# Recognition of a GNAT family N-acetyltransferase by a minibinder

The target, a GNAT family N-acetyltransferase: MKRIYTTSDNPDFKHLTRLFDEYLVDIDGDQKDFFSHHNNKYLKHVLVVYENEEAVGCGAFKEYDTVTAEIKRMFVHPEKRGKGIATFILNEIEKWANEYGYHNFILETSPKLENAIALYKKSGYNLIPNFGQYIGIENSICMKKEK

The starting binder, 73 residues long: MSDEKVRELLEKGMKEAKERGDPNIEIRLEIPNYGFVVYEPDEDLDELFKLLLRPILPGEKNGEVTQRLVKVN

Structure prediction before any mutation:
């Protein structure tokens, strides 16, 4: 599967994440400004995946601590779901993060994103108490994968 | 860097990877200030080049593109 390892400045990533943000507004209602602020920050490690020259999915990671990476911006175009693309992206991001010495992974997601939660559970992630900026945020769940 | 030089670089990397014959080596085309693309030694060069012609095409605005072989665990 064709892919580019890049930054959040990539235009295809910006397009995909705009679609993702629009979907999140439908789910989260009036919390748009909060999630927009936290989700628009620069990301140095972004993966974009292509099918027939079309960008179909993305994901990213950033440092949480010296051995833990936080997974960010996991999204697959709705018309391309059910093909194992999200699993591929997650696996590639974890391998990429391993190159920097990260062997633990954490993330935040919406309790309403049931397919995402199922993906993470199947991939070895477990529920944890909310961490960092998500502490006290009711509409967020956090998950972690160790080793 | 021109399209011709990028194609020459890709061809050189594919040849070197084939000569090493190690299935755990990937070829990374590194594009300054943008990132890298991974490709296989037997990949269709025209399909790969179409991806690179998108807004990540190197040379004239982003400095010189390089590549390296990386052992993948």
């Amino acid at each position: 599967m064709k892919r580019i390892y890049t930054t959040s400045d990539n235009p295809d990533f910006k397009h995909l994440t705009r679609l993702f943000d629009e979907y999140l507004v439908d789910i989260d209602g009036d919390q748009k400004d909060f999630f927009s602020h936290h989700n628009n920050k620069y990301l140095k490690h972004v993966l974009v995946v292509y099918e027939n020259e079309e960008a179909v999915g993305c994901g990213a990671f950033k440092e949480y601590d010296t051995v833990t990476a936080e997974i960010k911006r996991m999204f697959v175009h709705p018309e391309k779901r059910g093909k194992g693309i999200a699993t591929f992206i997650l696996n590639e991001i974890e391998k990429w993060a391993n190159e920097y010495g990260y062997h633990n992974f954490i993330l935040e997601t919406s309790p309403k994103l049931e397919n995402a939660i199922a993906l993470y559970k199947k991939s070895g992630y477990n529920l944890i108490p909310n961490f960092g900026q998500y502490i006290g945020i009711e509409n967020s769940i956090c998950m972690k994968k160790e080793k | 860097m021109s399209d011709e030089k990028v194609r020459e670089l890709l061809e050189k990397g594919m040849k070197e990877a084939k000569e090493r014959g190690d299935p755990n080596i990937e070829i990374r085309l590194e594009i300054p200030n943008y990132g890298f693309v991974v490709y296989e030694p037997d990949e269709d060069l025209d399909e790969l080049f179409k991806l690179l012609l998108r807004p990540i095409l190197p040379g004239e605005k982003n400095g010189e593109v390089t590549q390296r072989l990386v052992k993948v665990n």

The site comprises the target's N-terminal segment, with a strand running from Arg3 to Thr6, and its surroundings: Asn10 to Asp12, Tyr50 to Glu53, and the helical residues Lys95 and Trp96. All structures here are computed, and every verdict on binding is a prediction drawn from a modeled interface rather than a measurement.

Each mutant is made from, and compared with, the template, meaning the best design so far. Mutations always refer to the binder. The first template is the starting binder, which cannot be placed reliably on the target.

## The binder's second helix and strands

The mutation p.Ile56Gln, in the second helix, is predicted to be neutral. Exchanging a hydrocarbon side chain for an amide leaves the binding mode undefined, and the template stands.

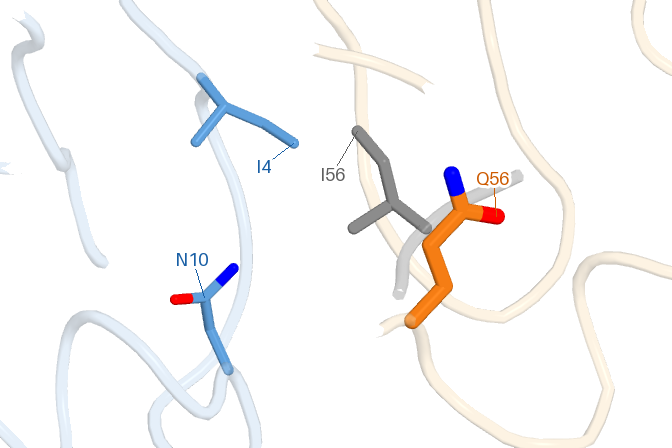
The p.Ile56Gln site, with the old side chain in gray, the new one in orange, and target Ile4 and Asn10 in blue. Each close-up shows one of several predicted models, with close polar atoms joined by dashes; the discussion ignores those that don't recur across predictions.

A mutant combining p.Tyr34Asn and p.Phe36Tyr in the second strand with p.Ile56Arg and p.Leu57Pro in the second helix is disfavored by the calculation. It sheds hydrophobic surface and puts proline in a helix, but there are no dependable contacts to show whether either matters.

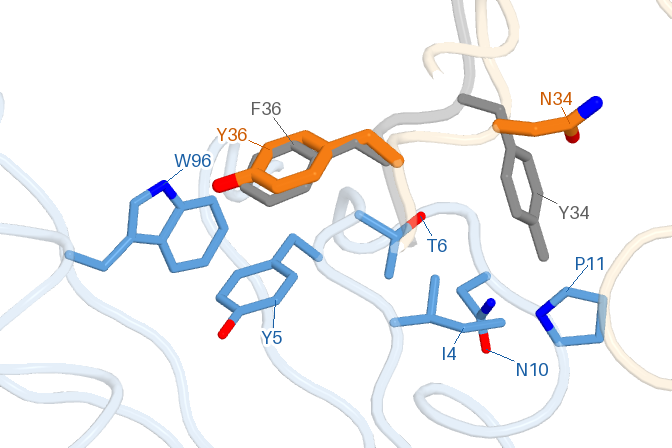
The p.Phe36Tyr and p.Tyr34Asn sites with target Ile4, Tyr5, Asn10 and Trp96.

For p.Tyr34Phe with p.Phe36Tyr, the predicted effect is negative. The pair effectively moves a hydroxyl from one ring of the second strand to another, in a complex too uncertain to explain the loss.

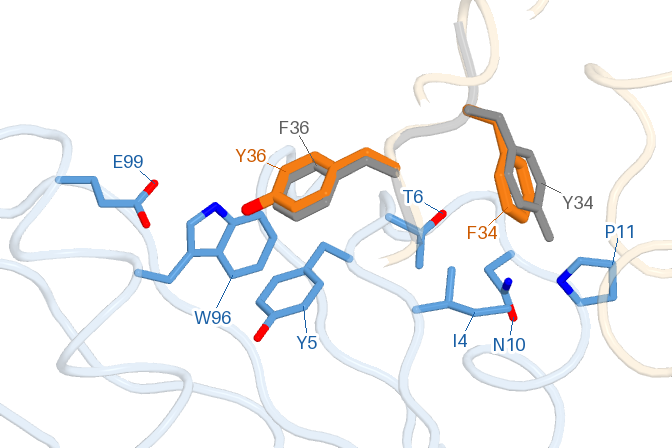
The p.Tyr34Phe and p.Phe36Tyr sites with target Ile4, Tyr5, Pro11 and Trp96.

On the same strand, p.Phe36Asp with p.Val38Phe is predicted to impair binding. One position trades a ring for a charge while the other gains bulk, and the binder still finds no settled orientation.

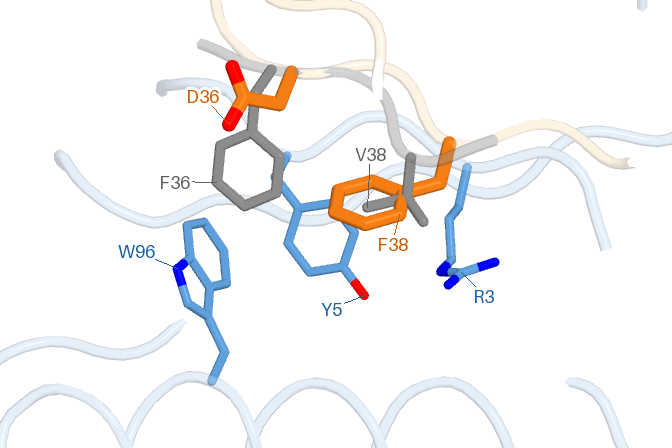
The p.Val38Phe and p.Phe36Asp sites with target Arg3, Tyr5 and Trp96.

The mutant carrying p.Arg28His, p.Gly35Tyr, p.Val38Gln and p.Glu43Tyr is predicted to bind worse. Its changes span both strands and a loop, and with the placement unresolved, none can be singled out. The starting binder remains the template.

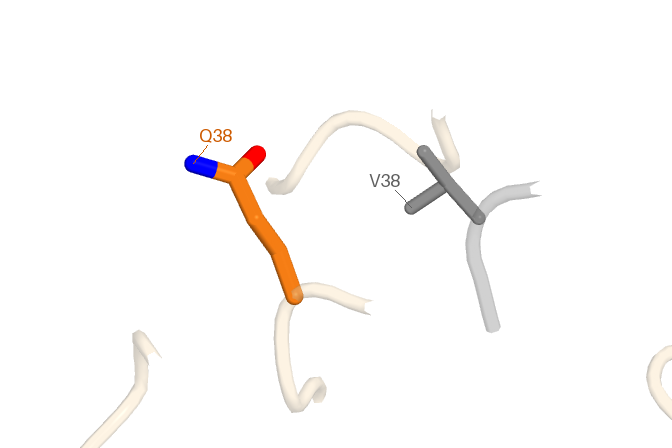
The p.Val38Gln site, with the old binder laid onto the new pose and no target residue near enough to draw.

In the first strand, p.Leu29Ile is favored by the calculation and is carried forward. The binder now adopts a defined position, although Ile29 makes no persistent contact with the target. Because β-branched residues suit strands, the benefit may come indirectly, through a better-organized sheet.

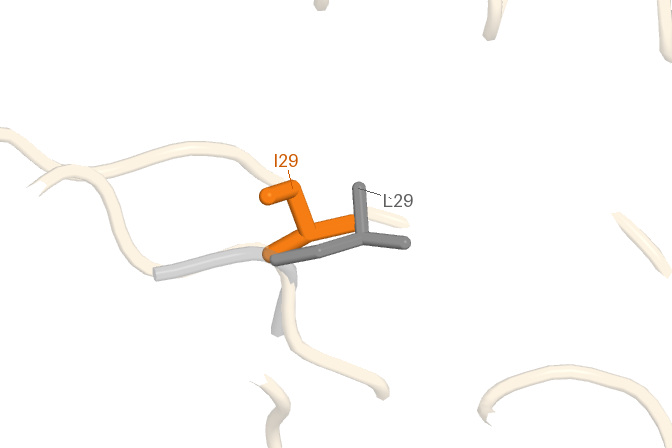
The p.Leu29Ile site, with no target residue near enough to draw.

## Around target Ile4, Tyr5 and Pro11

The second-helix mutation p.Pro55Leu is predicted to improve binding and joins the template. Binder Pro55 rests against target Pro11, whereas leucine meets target Ile4, a good aliphatic match.

The interface also rearranges. The binder loses salt bridges from Arg28 to target Glu99 and from Glu40 to target Arg3, and its Phe36 leaves target Trp96. In exchange, binder Glu26 pairs with target Arg3, binder Tyr34 reaches target Ile4, and the backbones of binder Val38 and target Arg3 form a hydrogen bond. The gain may therefore owe as much to strand pairing as to the leucine's own contact.

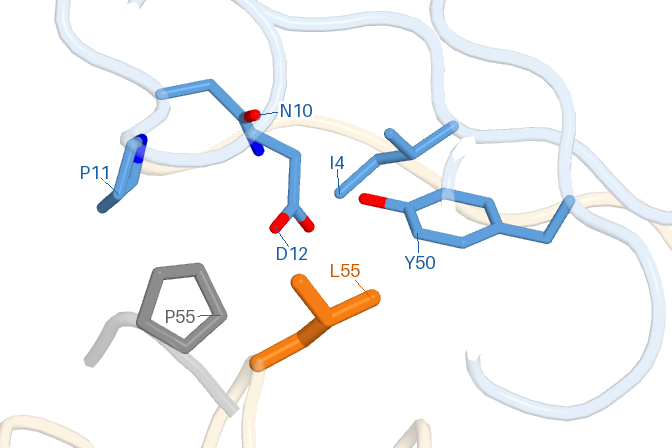
The p.Pro55Leu site with target Ile4, Pro11 and Tyr50.

In the same helix, p.Arg54Lys with p.Pro58Gln is predicted to be beneficial, and both are kept. Lysine preserves arginine's salt bridge to target Asp12 and its hydrogen bond to the backbone of target Glu53. Where proline has no lasting partner, glutamine hydrogen-bonds to target Asn10 and Asp12 and lies against target Pro11. Binder Tyr34, Leu48 and Leu55 also gain contact with target Asn10, Lys2 and Tyr50, respectively. The new amide is a plausible source of the benefit, but it is not tested alone.

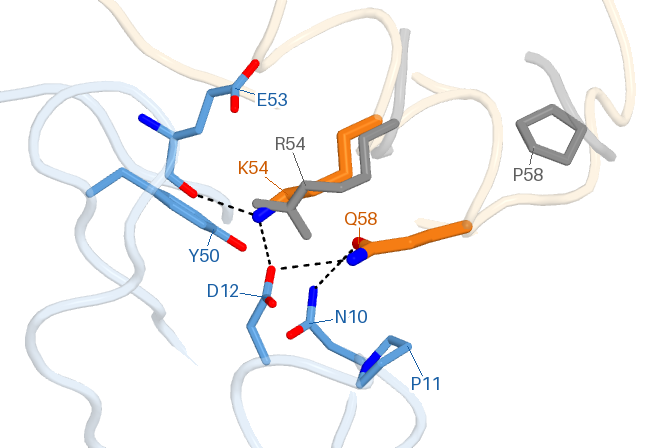
The p.Arg54Lys and p.Pro58Gln sites with target Asn10, Pro11, Asp12 and Glu53.

Together, p.Glu30Asp, p.Tyr34Phe, p.Phe36Trp and p.Glu47Asp have a positive predicted effect, and all enter the template. Binder Trp36 keeps the backbone hydrogen bond and side-chain contact with target Tyr5, and its larger ring also reaches target Trp96. Binder Phe34 loses tyrosine's interactions with target Asn10 but retains those with target Ile4 and Thr6.

Binder position 30, in the first strand, stays out of the interface. In the second helix, Asp47 still meets target Asn52 but now lies near the like charge of target Glu53, and binder Leu55 parts from target Tyr50. The added aromatic contact may outweigh these costs, though the contributions cannot be separated.

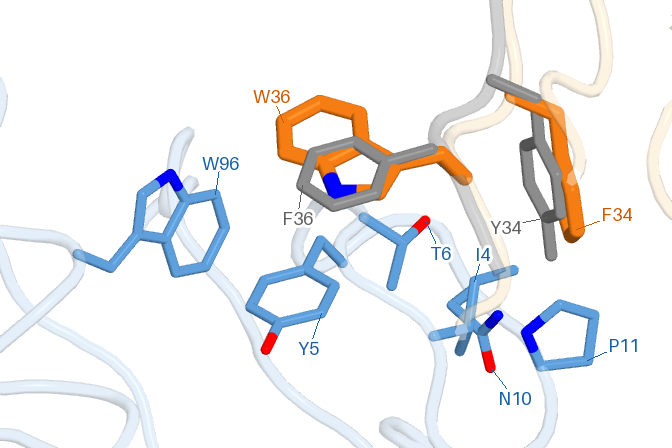
The p.Tyr34Phe and p.Phe36Trp sites with target Ile4, Tyr5, Thr6 and Trp96.

## Around the target's N-terminus and Glu53

The second-helix mutation p.Lys50Arg is predicted to be neutral and is not retained. Either side chain lies against target Glu53, suggesting that one long, positive residue serves as well as the other.

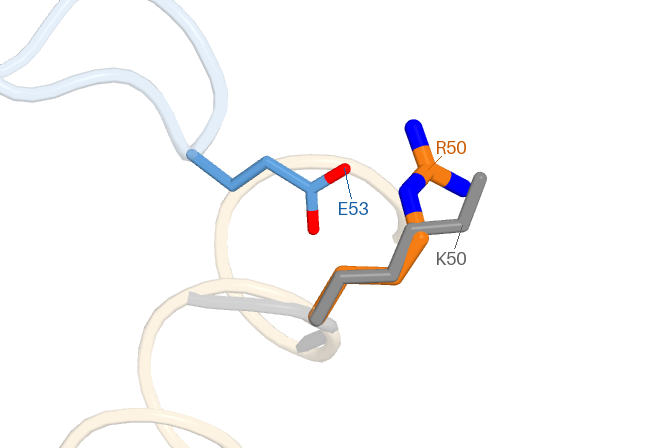
The p.Lys50Arg site with target Glu53.

Combining p.Glu26Ile, p.Glu40Gly, p.Lys50Asp and p.Leu55Arg is predicted to be strongly deleterious, and the binder can no longer be placed with confidence. The mutant removes the carboxylates that engage target Arg3 and the backbone of target Met1. In the template's arrangement, it would also set an acid beside target Glu53 and a charge against hydrophobic target Ile4. Any of these could contribute.

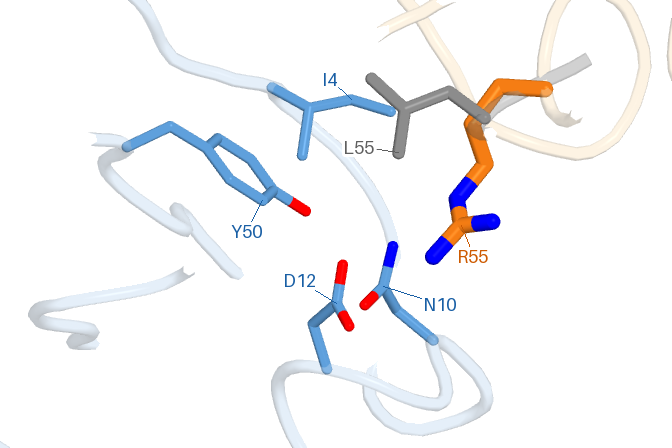
The p.Leu55Arg site, with the mutant laid onto the template's pose near target Ile4, Asn10, Asp12 and Tyr50.

The loop mutation p.Glu40Leu is disfavored by the calculation. Glutamate hydrogen-bonds to the backbone of target Met1, whereas leucine only grazes that residue, probably leaving hydrophobic surface exposed with little in return.

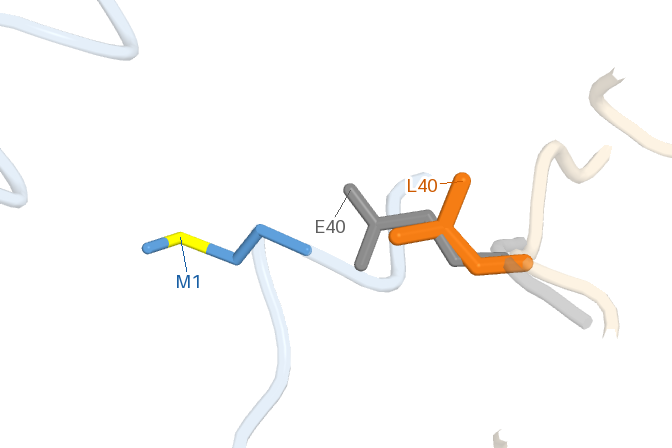
The p.Glu40Leu site with target Met1.

With p.Tyr39Phe in the second strand and p.Leu48Val in the second helix, the mutant is predicted to bind better and becomes the template. The positions trade roles at target Lys2: the ring advances from a glancing touch to real packing, while the shorter valine withdraws. Binder Glu40 loses its bond to target Met1, and binder Asp47 leaves target Asn52. A better fit around the lysine is possible, but the contacts do not clearly explain the gain.

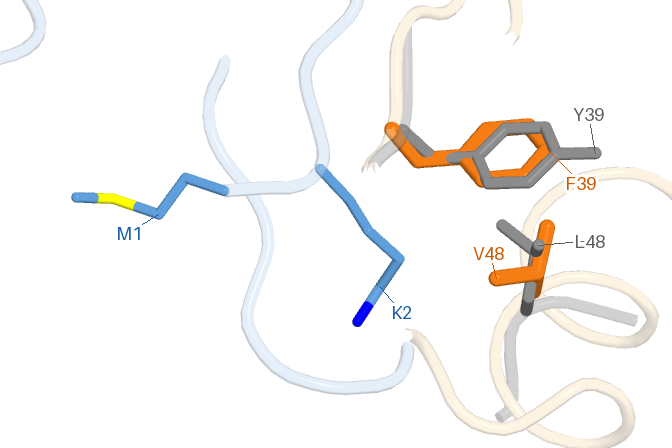
The p.Tyr39Phe and p.Leu48Val sites with target Met1 and Lys2.

## The center and rim of the interface

The pair p.Phe34Gln and p.Leu55Met is predicted to impair binding severely. Glutamine keeps the backbone hydrogen bond to target Thr6 but gives up the ring's packing against target Ile4 and Pro11, while methionine still reaches target Ile4. Hydrogen bonds from binder Lys54 to target Glu53 and from binder Gln58 to target Asp12 disappear. Contacts with target Met1 and Asn52 return, but binder Asp47 again nears the negative target Glu53. Lost hydrophobic cover is a likely cause, although neither mutation is isolated.

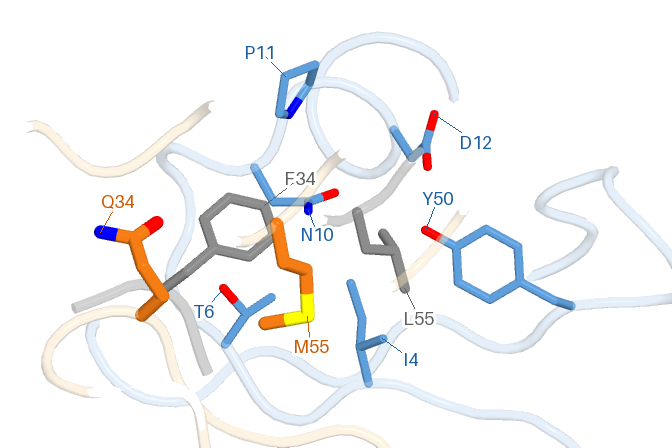
The p.Phe34Gln and p.Leu55Met sites with target Ile4, Thr6, Pro11 and Tyr50.

At the binder's C-terminus, p.Asn73Asp leaves predicted binding about the same and is not adopted. A marginal contact with target Lys95 becomes a salt bridge, which may be worth little at a mobile, solvated chain end.

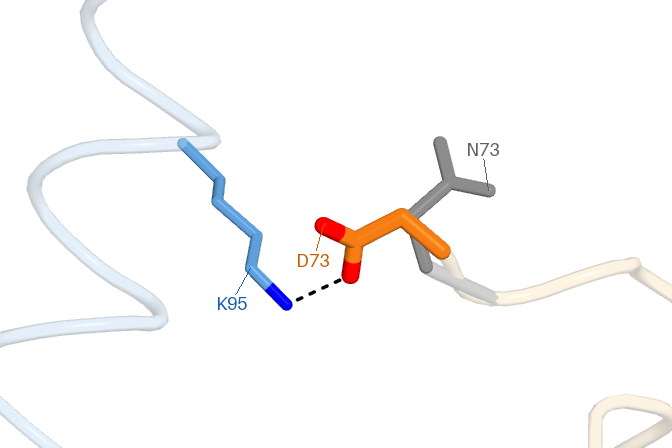
The p.Asn73Asp site with target Lys95.

In the second helix, p.Leu51Ile is strongly disfavored by the calculation. Isoleucine retains leucine's contacts with target Lys2 and Tyr50 and adds target Glu53. However, binder Lys54 and Gln58 lose their hydrogen bonds to target Glu53 and Asp12, binder Phe34 shifts from target Pro11 to Asn10, and binder Asp47 approaches target Asn52 and Glu53. Branching close to the backbone may disturb how the helix is seated.

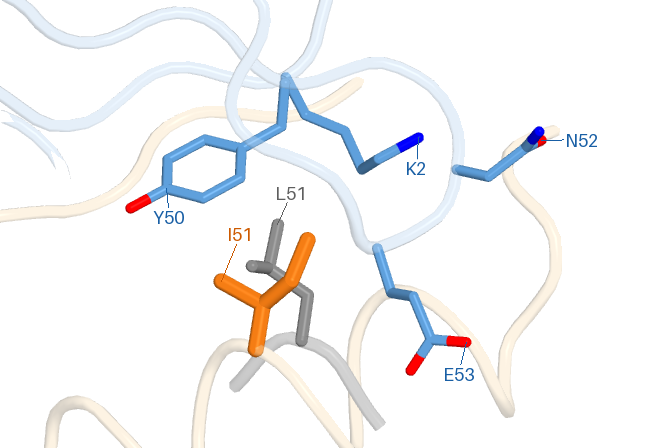
The p.Leu51Ile site with target Lys2, Tyr50, Asn52 and Glu53.

For p.Ile29Leu with the loop mutation p.Glu43Pro, the predicted effect is negative. Proline forfeits glutamate's packing and salt bridge with target Lys2, and binder Gln58 loses its bond to target Asp12, although binder Phe34 and Leu55 gain contact with target Asn10 and Tyr50. Binder position 29 remains without a target partner, but its mutation reverses an earlier gain, so both changes may contribute.

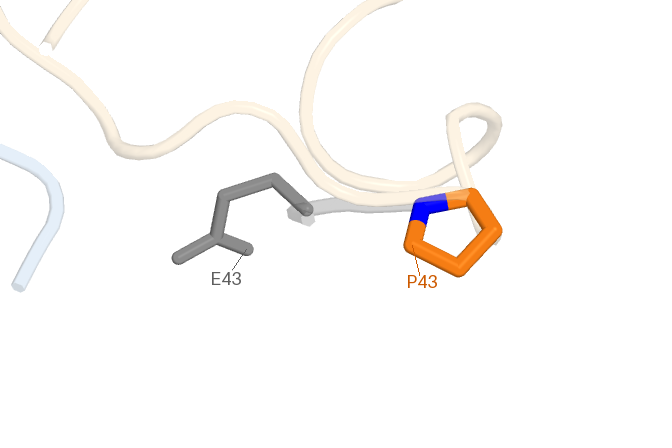
The p.Glu43Pro site, with the old binder laid onto the new pose and no target residue near enough to draw.

The second-strand mutation p.Val38Glu is predicted to be neutral, so valine stays. Backbone pairing with target Arg3 and contact with target Tyr5 persist, while a salt bridge replaces packing against the arginine, apparently an even exchange.

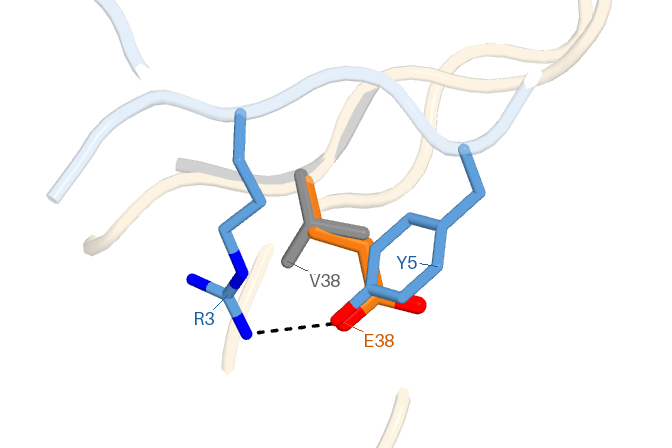
The p.Val38Glu site with target Arg3 and Tyr5.

## The interface as a whole

The best design is the template established by p.Tyr39Phe and p.Leu48Val, and it is predicted to bind far better than the starting binder.

Its sequence: MSDEKVRELLEKGMKEAKERGDPNIEIRIDIPNFGWVVFEPDEDLDDVFKLLLKLILQGEKNGEVTQRLVKVN

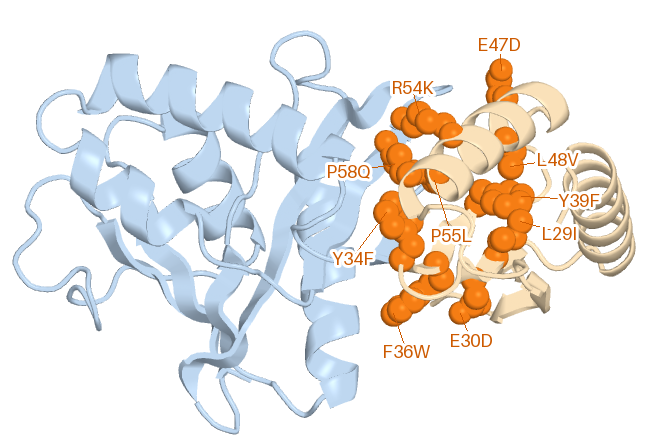
The whole final complex, with the target in pale blue, the binder in pale orange, and side chains that differ from the start as orange spheres.

The predictions favor a binder strand that pairs, through the backbone of positions 36 and 38, with target Tyr5 and Arg3. The preferred design lines this strand with aromatic rings: Phe34 over target Ile4 and Pro11, Trp36 against target Tyr5 and Trp96, and Phe39 beside target Lys2, though each arrives alongside other mutations. Binder position 38 accepts valine or glutamate, and isoleucine is favored at position 29, away from the contact surface.

On the binder's second helix, the calculation favors Leu51 against target Lys2 and Tyr50, and Leu55 joining the strand's Val37 at target Ile4. Complementary polar groups surround this center, with binder Glu26 and Glu43 meeting target Arg3 and Lys2, and binder Lys54 and Gln58 meeting target Asp12.

The predictions argue against isoleucine at binder position 51, leucine at 40 and proline at 55. They also disfavor combinations that put a polar or charged group over target Ile4 or remove the acids facing target Lys2 and Arg3. Extra salt bridges from binder positions 38 and 73 bring no predicted advantage.